Side-chain changes in a nanobody against a DUF4864 protein

The target is a DUF4864 domain-containing protein from Rhodobacterales: MLSLTAVLSGSATLSAVMAMAQEDRGAAIRSVIDRQLEAFRAGDLPRAYGFVSRRIRGQLHSPQLFAQLMLTGFPMVWDPKRVTFLPLRQDGGATRQRVLIRDAGGQTHVLEYDMADAGGTWQIDGVRTLPAVGLGLHRAARAE

The starting binder is a nanobody (VHH): EVQLVESGGGLVQAGGSLRLSCVASGINISGRLMAWYRQPPGNERDWVATINGGSTTYADSVKGRFTVSRDNAKNTLYLQMNSLEPEDTATYYCWDRDRFIWGQGTLVTVSS

Predicted complex (target, then binder):
Amino acid sequence: MLSLTAVLSGSATLSAVMAMAQEDRGAAIRSVIDRQLEAFRAGDLPRAYGFVSRRIRGQLHSPQLFAQLMLTGFPMVWDPKRVTFLPLRQDGGATRQRVLIRDAGGQTHVLEYDMADAGGTWQIDGVRTLPAVGLGLHRAARAE
Amino acid sequence: EVQLVESGGGLVQAGGSLRLSCVASGINISGRLMAWYRQPPGNERDWVATINGGSTTYADSVKGRFTVSRDNAKNTLYLQMNSLEPEDTATYYCWDRDRFIWGQGTLVTVSS
């Protein structure tokens, strides 16, 4: 028979293992996003594309098309001056990572990445901009 | 209209050197992020080297052998290629990030 102390120790040990697994997952996700940002900064389009999920790559078929879409829609990823990761989110079955990016002009952007686990390797399965006002962040000066 | 025109490709023996040029028109290349890519026969286009302001970066396969530079007065980007190997055989392309424009390419063939 497990003692009361042994039962509590077992529960605490299980909680600690789950917390460490969650932190390891968070670190893996942050690493994927960091490495893609570094590839964009270097102009290394095939490497940046390689972090994208197989689903999206199957739709685009081209690192050049992917990079062009990212330049048009998300210019801040190409020369981030400061990158800050917010807490990892679980929205039902979706894993989402919000990232603050300060661009070369000093404006802060909020990006939300959809993350997919492909057999133990995290991949970027989508990205969108979010309004900074709704997150209580200081809004950059508007153009005109 | 923005155009990039590469030149300086050709046939060269292994161990030899070539300098590629990319002349830009319609933009001032000073300070811009520009890169050289190459496409080996039957393969995808691969990154070679980037210049951004005064900073340069290189793919591992070309470090120590290739040097990217620019001459702002001539509005020209260069790729100096030394100690060429048969694996360097490819069409070389100049690329400008902000305009997302490629040149037509210049073929480099390295014979063994």

Numbering runs sequentially along each chain and follows no antibody scheme. The site comprises a short target loop, G43 and D44, its helical flanks, and further helical residues between Q64 and W78. From the binder's framework, Y37 hydrogen-bonds to the backbone of target G43 and L45, W47 rests on target D44, and W102 meets target Q64. In CDR2, T50 hydrogen-bonds to the backbone of target A42. In CDR3, W95 touches target L45, R97 engages target W78, and F100 lies against target Q64, A67, Q68 and L71.

Nothing here is measured in a laboratory: structures are predicted, and each outcome is computed from the modelled interface. Each candidate is built on, and compared with, the best design so far, called the incumbent.

1. Combining L33P in CDR1 with R97T in CDR3 is predicted to weaken binding greatly. In the incumbent, L33 only grazes target R41, whereas R97 lies against target W78 and hydrogen-bonds to its backbone. The candidate has no reliable pose. Proline may distort the binder's backbone and threonine may fall short of W78, but their effects cannot be separated.

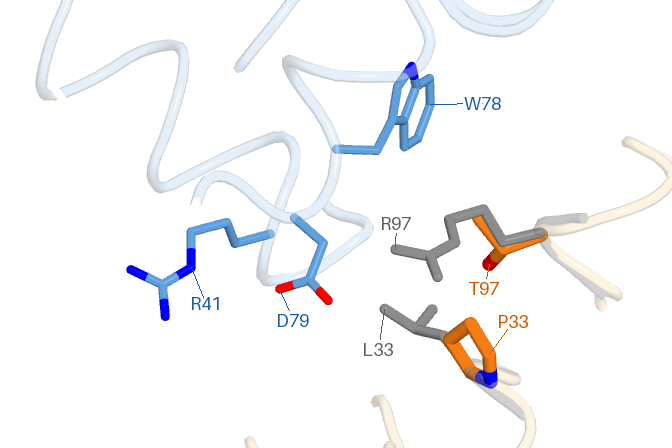
L33P and R97T, superimposed on the incumbent's pose, are shown with old side chains in gray, new ones in orange, and target R41, W78 and D79 in blue. The close-ups each come from a single predicted structure, whose polar contacts are dashed; the text follows the consensus of the predictions, so the two can differ.

2. R97K alone is computed to be highly unfavorable. Lysine keeps the positive charge, yet the complex can no longer be modelled with confidence. In this background, arginine's flat guanidinium group and its hydrogen bond to the backbone of target W78 may supply something that charge alone does not.

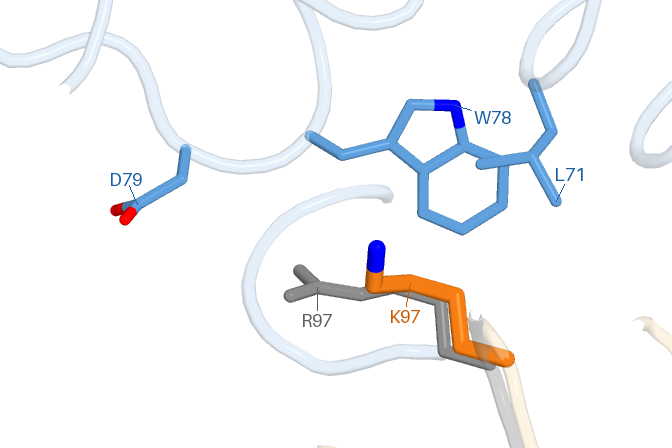
R97K is shown beside target L71, W78 and D79.

3. With R97M and F100Y, the candidate underperforms severely in silico. Methionine cannot donate arginine's hydrogen bond to target W78, and tyrosine adds a hydroxyl where F100 meets the helix bearing target A67 and Q68. Either could contribute, and the pose is too uncertain to say more.

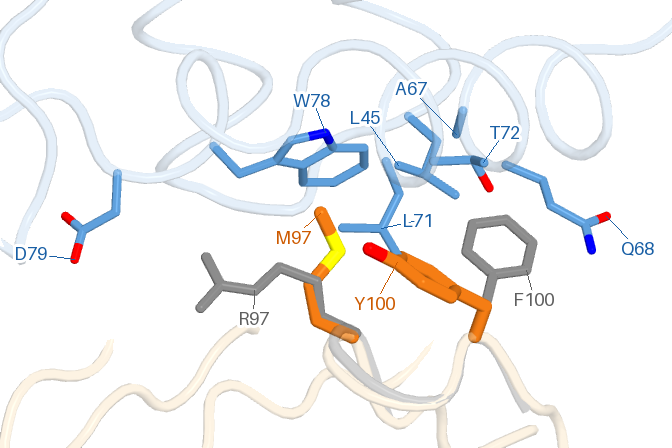
R97M and F100Y are overlaid on the incumbent's pose near target A67, Q68, L71 and W78.

4. F100V is expected to give a weaker binder. The phenylalanine ring spans target Q64, A67, Q68 and L71, successive turns on one helical face. Short, branched valine probably covers less of that surface, although no dependable pose shows this.

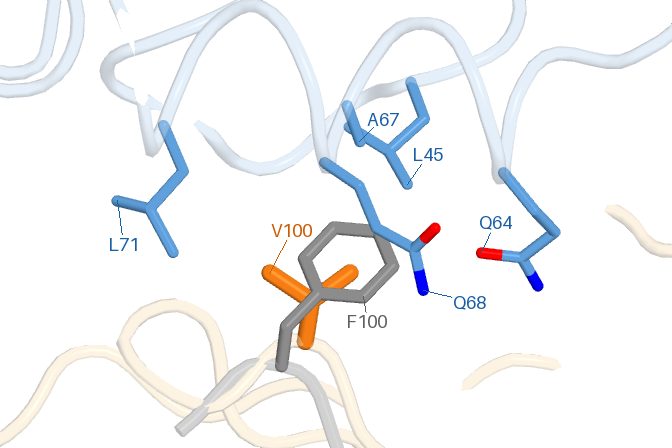
F100V appears with target L45, Q64, A67, Q68 and L71.

5. In CDR2, T50W is predicted to weaken binding sharply. Threonine both touches target A42 and hydrogen-bonds to its backbone. Tryptophan removes the hydroxyl and plausibly crowds this close approach, and the candidate's placement is unresolved.

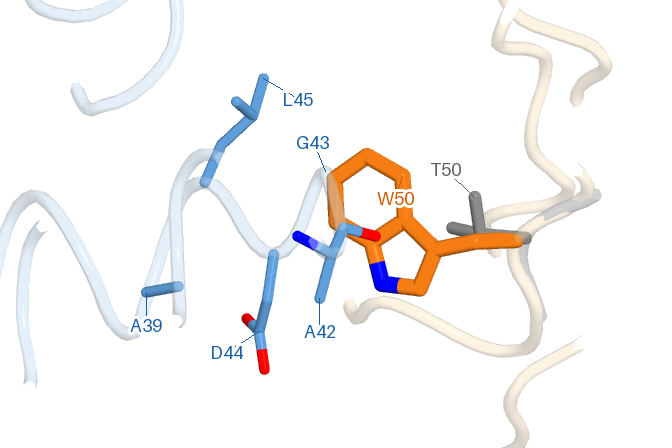
T50W is laid onto the incumbent's pose beside target A39, A42, G43, D44 and L45.

6. Taken alone, F100Y is computed to be strongly unfavorable. The aromatic ring survives, but a trustworthy pose does not. The added hydroxyl may be costly to accommodate near target A67 and L71, since burying a polar group means stripping it of water.

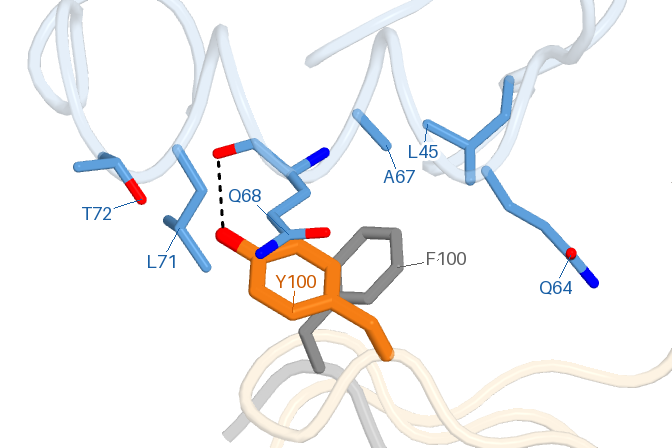
F100Y is drawn with target L45, Q64, A67, Q68, L71 and T72.

7. The CDR3 change R99A is predicted to strengthen binding greatly, and this candidate becomes the incumbent. Neither residue holds a persistent contact with the target, and neighboring F100 loses its contact with target Q64, so the contacts do not explain the gain. An effect on loop conformation or charge is possible.

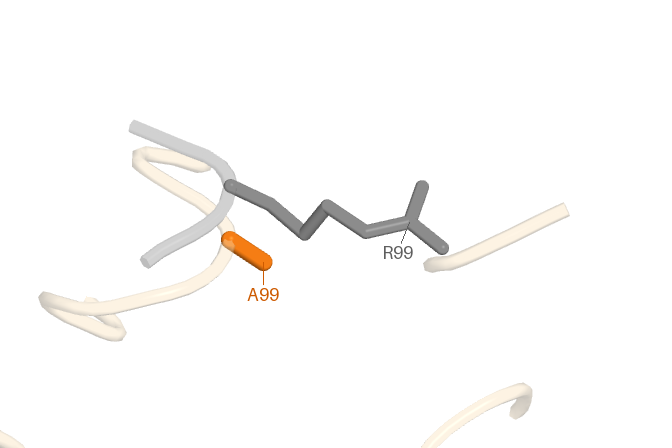
R99A is shown with no target residue near enough to draw.

8. D98L together with F100D is expected to make a far weaker binder. D98 only brushes target L71, while F100 now rests on target A67, Q68 and L71. The candidate cannot be placed reliably. A carboxylate seems ill suited to that partly nonpolar surface, though D98L may share the responsibility.

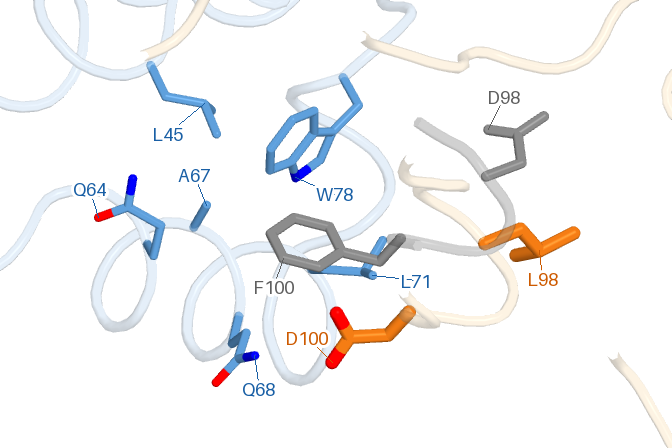
D98L and F100D appear among target L45, Q64, A67, Q68, L71 and W78.

9. F100H underperforms by a wide margin in silico. Histidine offers target A67, Q68 and L71 a smaller, more polar ring, and no convincing pose results. A flat side chain is apparently insufficient without phenylalanine's size and hydrophobicity.

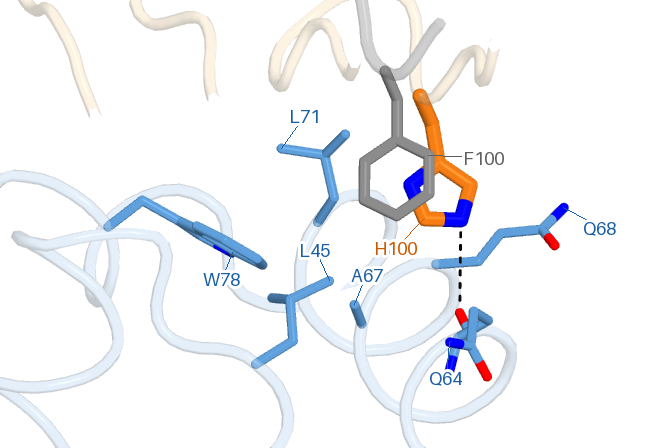
F100H is shown with target L45, Q64, A67, Q68, L71 and W78.

10. Pairing N52L in CDR2 with F100D is computed to be very unfavorable. The first change removes an amide at the edge of target R41, and the second puts a charge in place of the ring on the target helix. The new contacts are uncertain, and neither change is isolated.

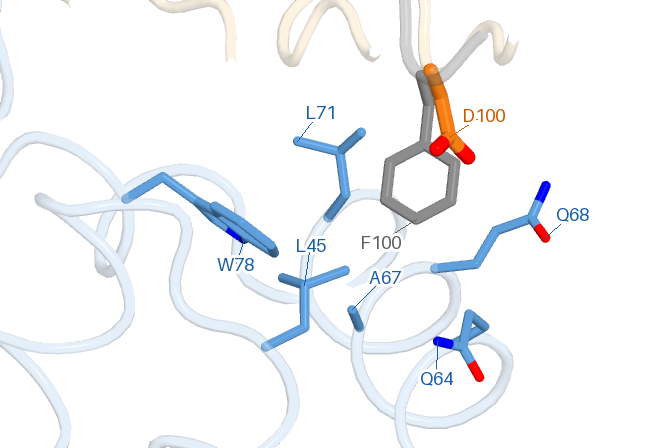
F100D is superimposed on the incumbent's pose near target L45, Q64, A67, Q68, L71 and W78.

11. The candidate carrying S55D in CDR2 and R97K outperforms the incumbent in silico, and both changes are kept alongside R99A. Position 55 has no lasting target contact before or after. K97 still lies against target W78 but lacks arginine's backbone hydrogen bond. Elsewhere, binder W47 gains a hydrogen bond to the backbone of target A42, and F100 regains target Q64. Since R97K fares so poorly in candidate 2, its effect appears to depend on context, whether A99, D55 or both.

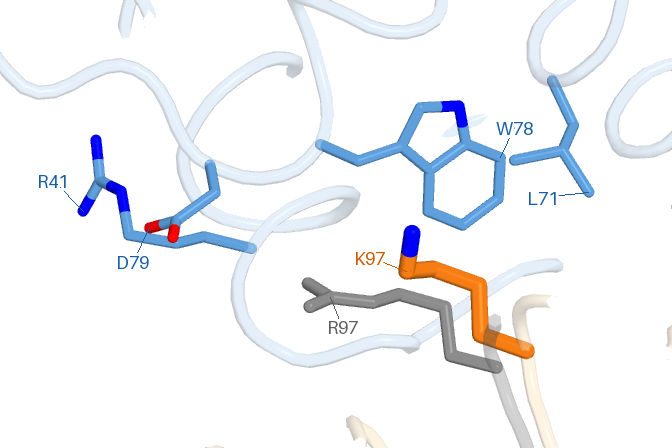
R97K is drawn beside target R41, L71, W78 and D79.

12. L33S with D98E is predicted to weaken binding substantially. L33 lightly touches target F40, R41 and G43, and D98 skims target L71. Such marginal contacts hardly explain why the pose becomes unreliable, and one or both residues may instead help shape the binder's loops.

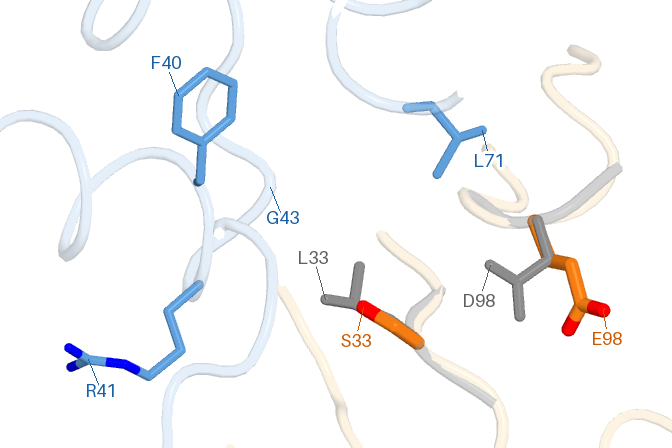
L33S and D98E are overlaid on the incumbent's pose with target F40, R41, G43 and L71.

13. L33M and F100Y together are expected to yield a weaker binder. M33 keeps leucine's glancing contacts and also brushes target A42. Y100 retains target Q64, A67 and Q68 and hydrogen-bonds to the Q64 backbone, but loses phenylalanine's contact with target L45. Binder W47 additionally meets target G43. The new interactions may fail to repay the lost nonpolar packing.

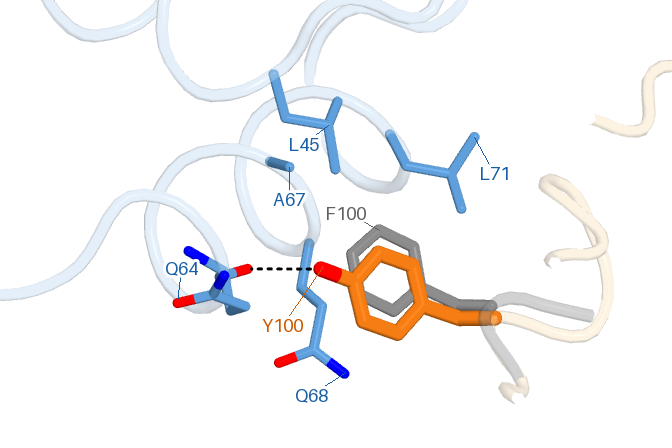
F100Y appears beside target L45, Q64, A67, Q68 and L71.

14. F100L is computed to be highly unfavorable. Leucine is hydrophobic, yet gives no credible pose where phenylalanine bridges target L45 and the helix at Q64, A67 and Q68. This suggests that the ring's shape and reach matter too.

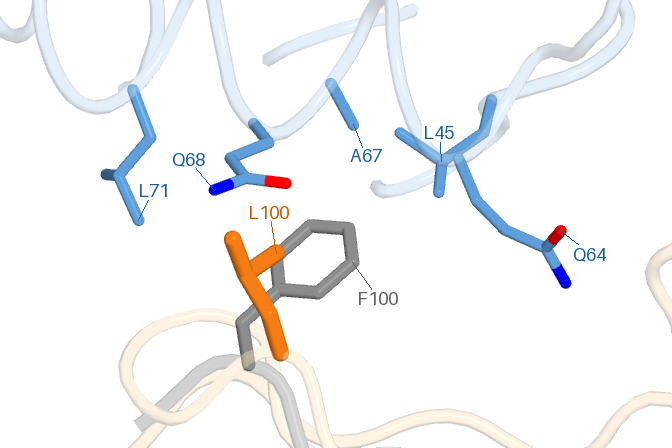
F100L is shown with target L45, Q64, A67, Q68 and L71.

15. With N52D and F100V, the candidate underperforms heavily in silico. Aspartate might in principle attract target R41, which N52 grazes, but the pose is too doubtful to show any such pairing. Valine, already unfavorable in candidate 4, probably again covers too little of the helix, while the share of N52D is unknown.

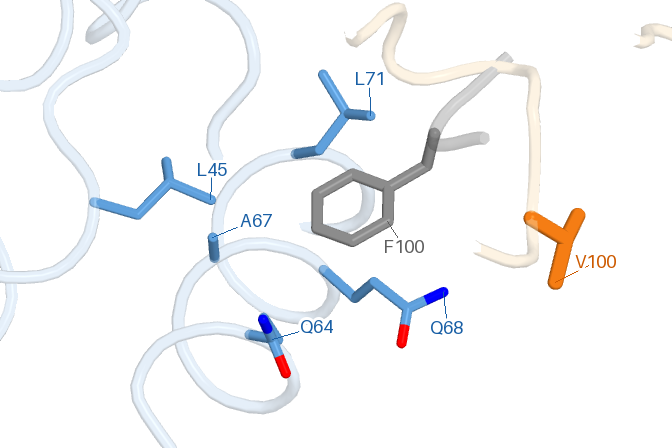
F100V is laid onto the incumbent's pose near target L45, Q64, A67, Q68 and L71.

16. L33I is predicted to weaken binding greatly. Leucine's faint contacts with target F40, R41 and G43 do not account for this, and the candidate has no settled placement. Isoleucine merely moves the branch point nearer the backbone, so the position seems sensitive to shape.

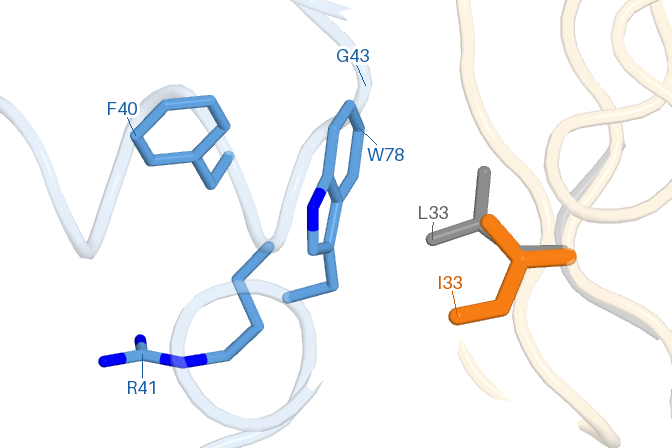
L33I is superimposed on the incumbent's pose beside target F40, R41, G43 and W78.

17. K97A is expected to produce a much weaker binder. Alanine removes the long chain that rests on target W78, and the pose becomes uncertain. Reach toward that residue appears necessary, although candidate 2 indicates that it is not always sufficient.

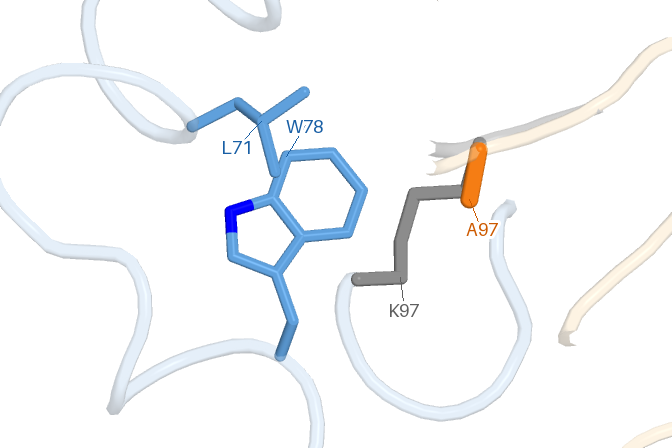
K97A is overlaid on the incumbent's pose with target L71 and W78.

18. In CDR2, T57Y is predicted to strengthen binding and is retained. Threonine scarcely reaches target A42, whereas tyrosine sits against it. Binder L33 now also settles on target G43, and N52 hydrogen-bonds to the backbone of target R41. The larger side chain plausibly seats this side of the binder more closely around the loop.

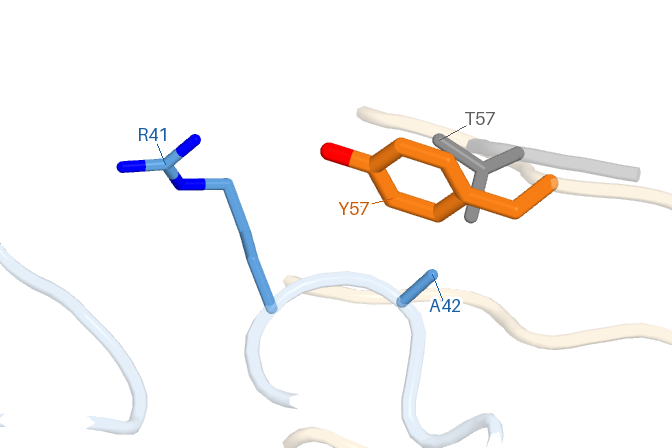
T57Y is drawn with target R41 and A42.

The best design overall carries S55D, T57Y, R97K and R99A, has a confidently modelled interface, and far outperforms the start in silico: EVQLVESGGGLVQAGGSLRLSCVASGINISGRLMAWYRQPPGNERDWVATINGGDTYYADSVKGRFTVSRDNAKNTLYLQMNSLEPEDTATYYCWDKDAFIWGQGTLVTVSS

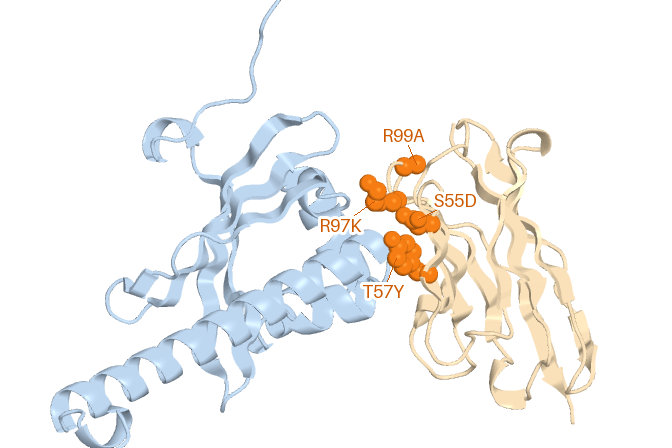
The final complex shows the target in pale blue, the binder in pale orange, and side chains that differ from the start as orange spheres.

The predictions favor a binder that hydrogen-bonds to the target backbone between R41 and L45 and packs closely around it. Binder Y37, W47, T50 and N52 supply those bonds, Y57 adds an aromatic contact with target A42, and W95 lies against target L45 and W78. The roles of Y37, W47 and W95 rest on the modelled structure alone, since none is varied. The target helix from Q64 to L71 is best served by phenylalanine at binder position 100, and target W78 by a long side chain at 97, either arginine or, in the company of A99 and D55, lysine. The predictions also prefer leucine at 33 and, despite the lack of steady contact, alanine over arginine at 99. They disfavor smaller or more polar replacements for F100, truncation at 97, tryptophan's bulk at 50, and even so modest a reshaping of L33 as isoleucine.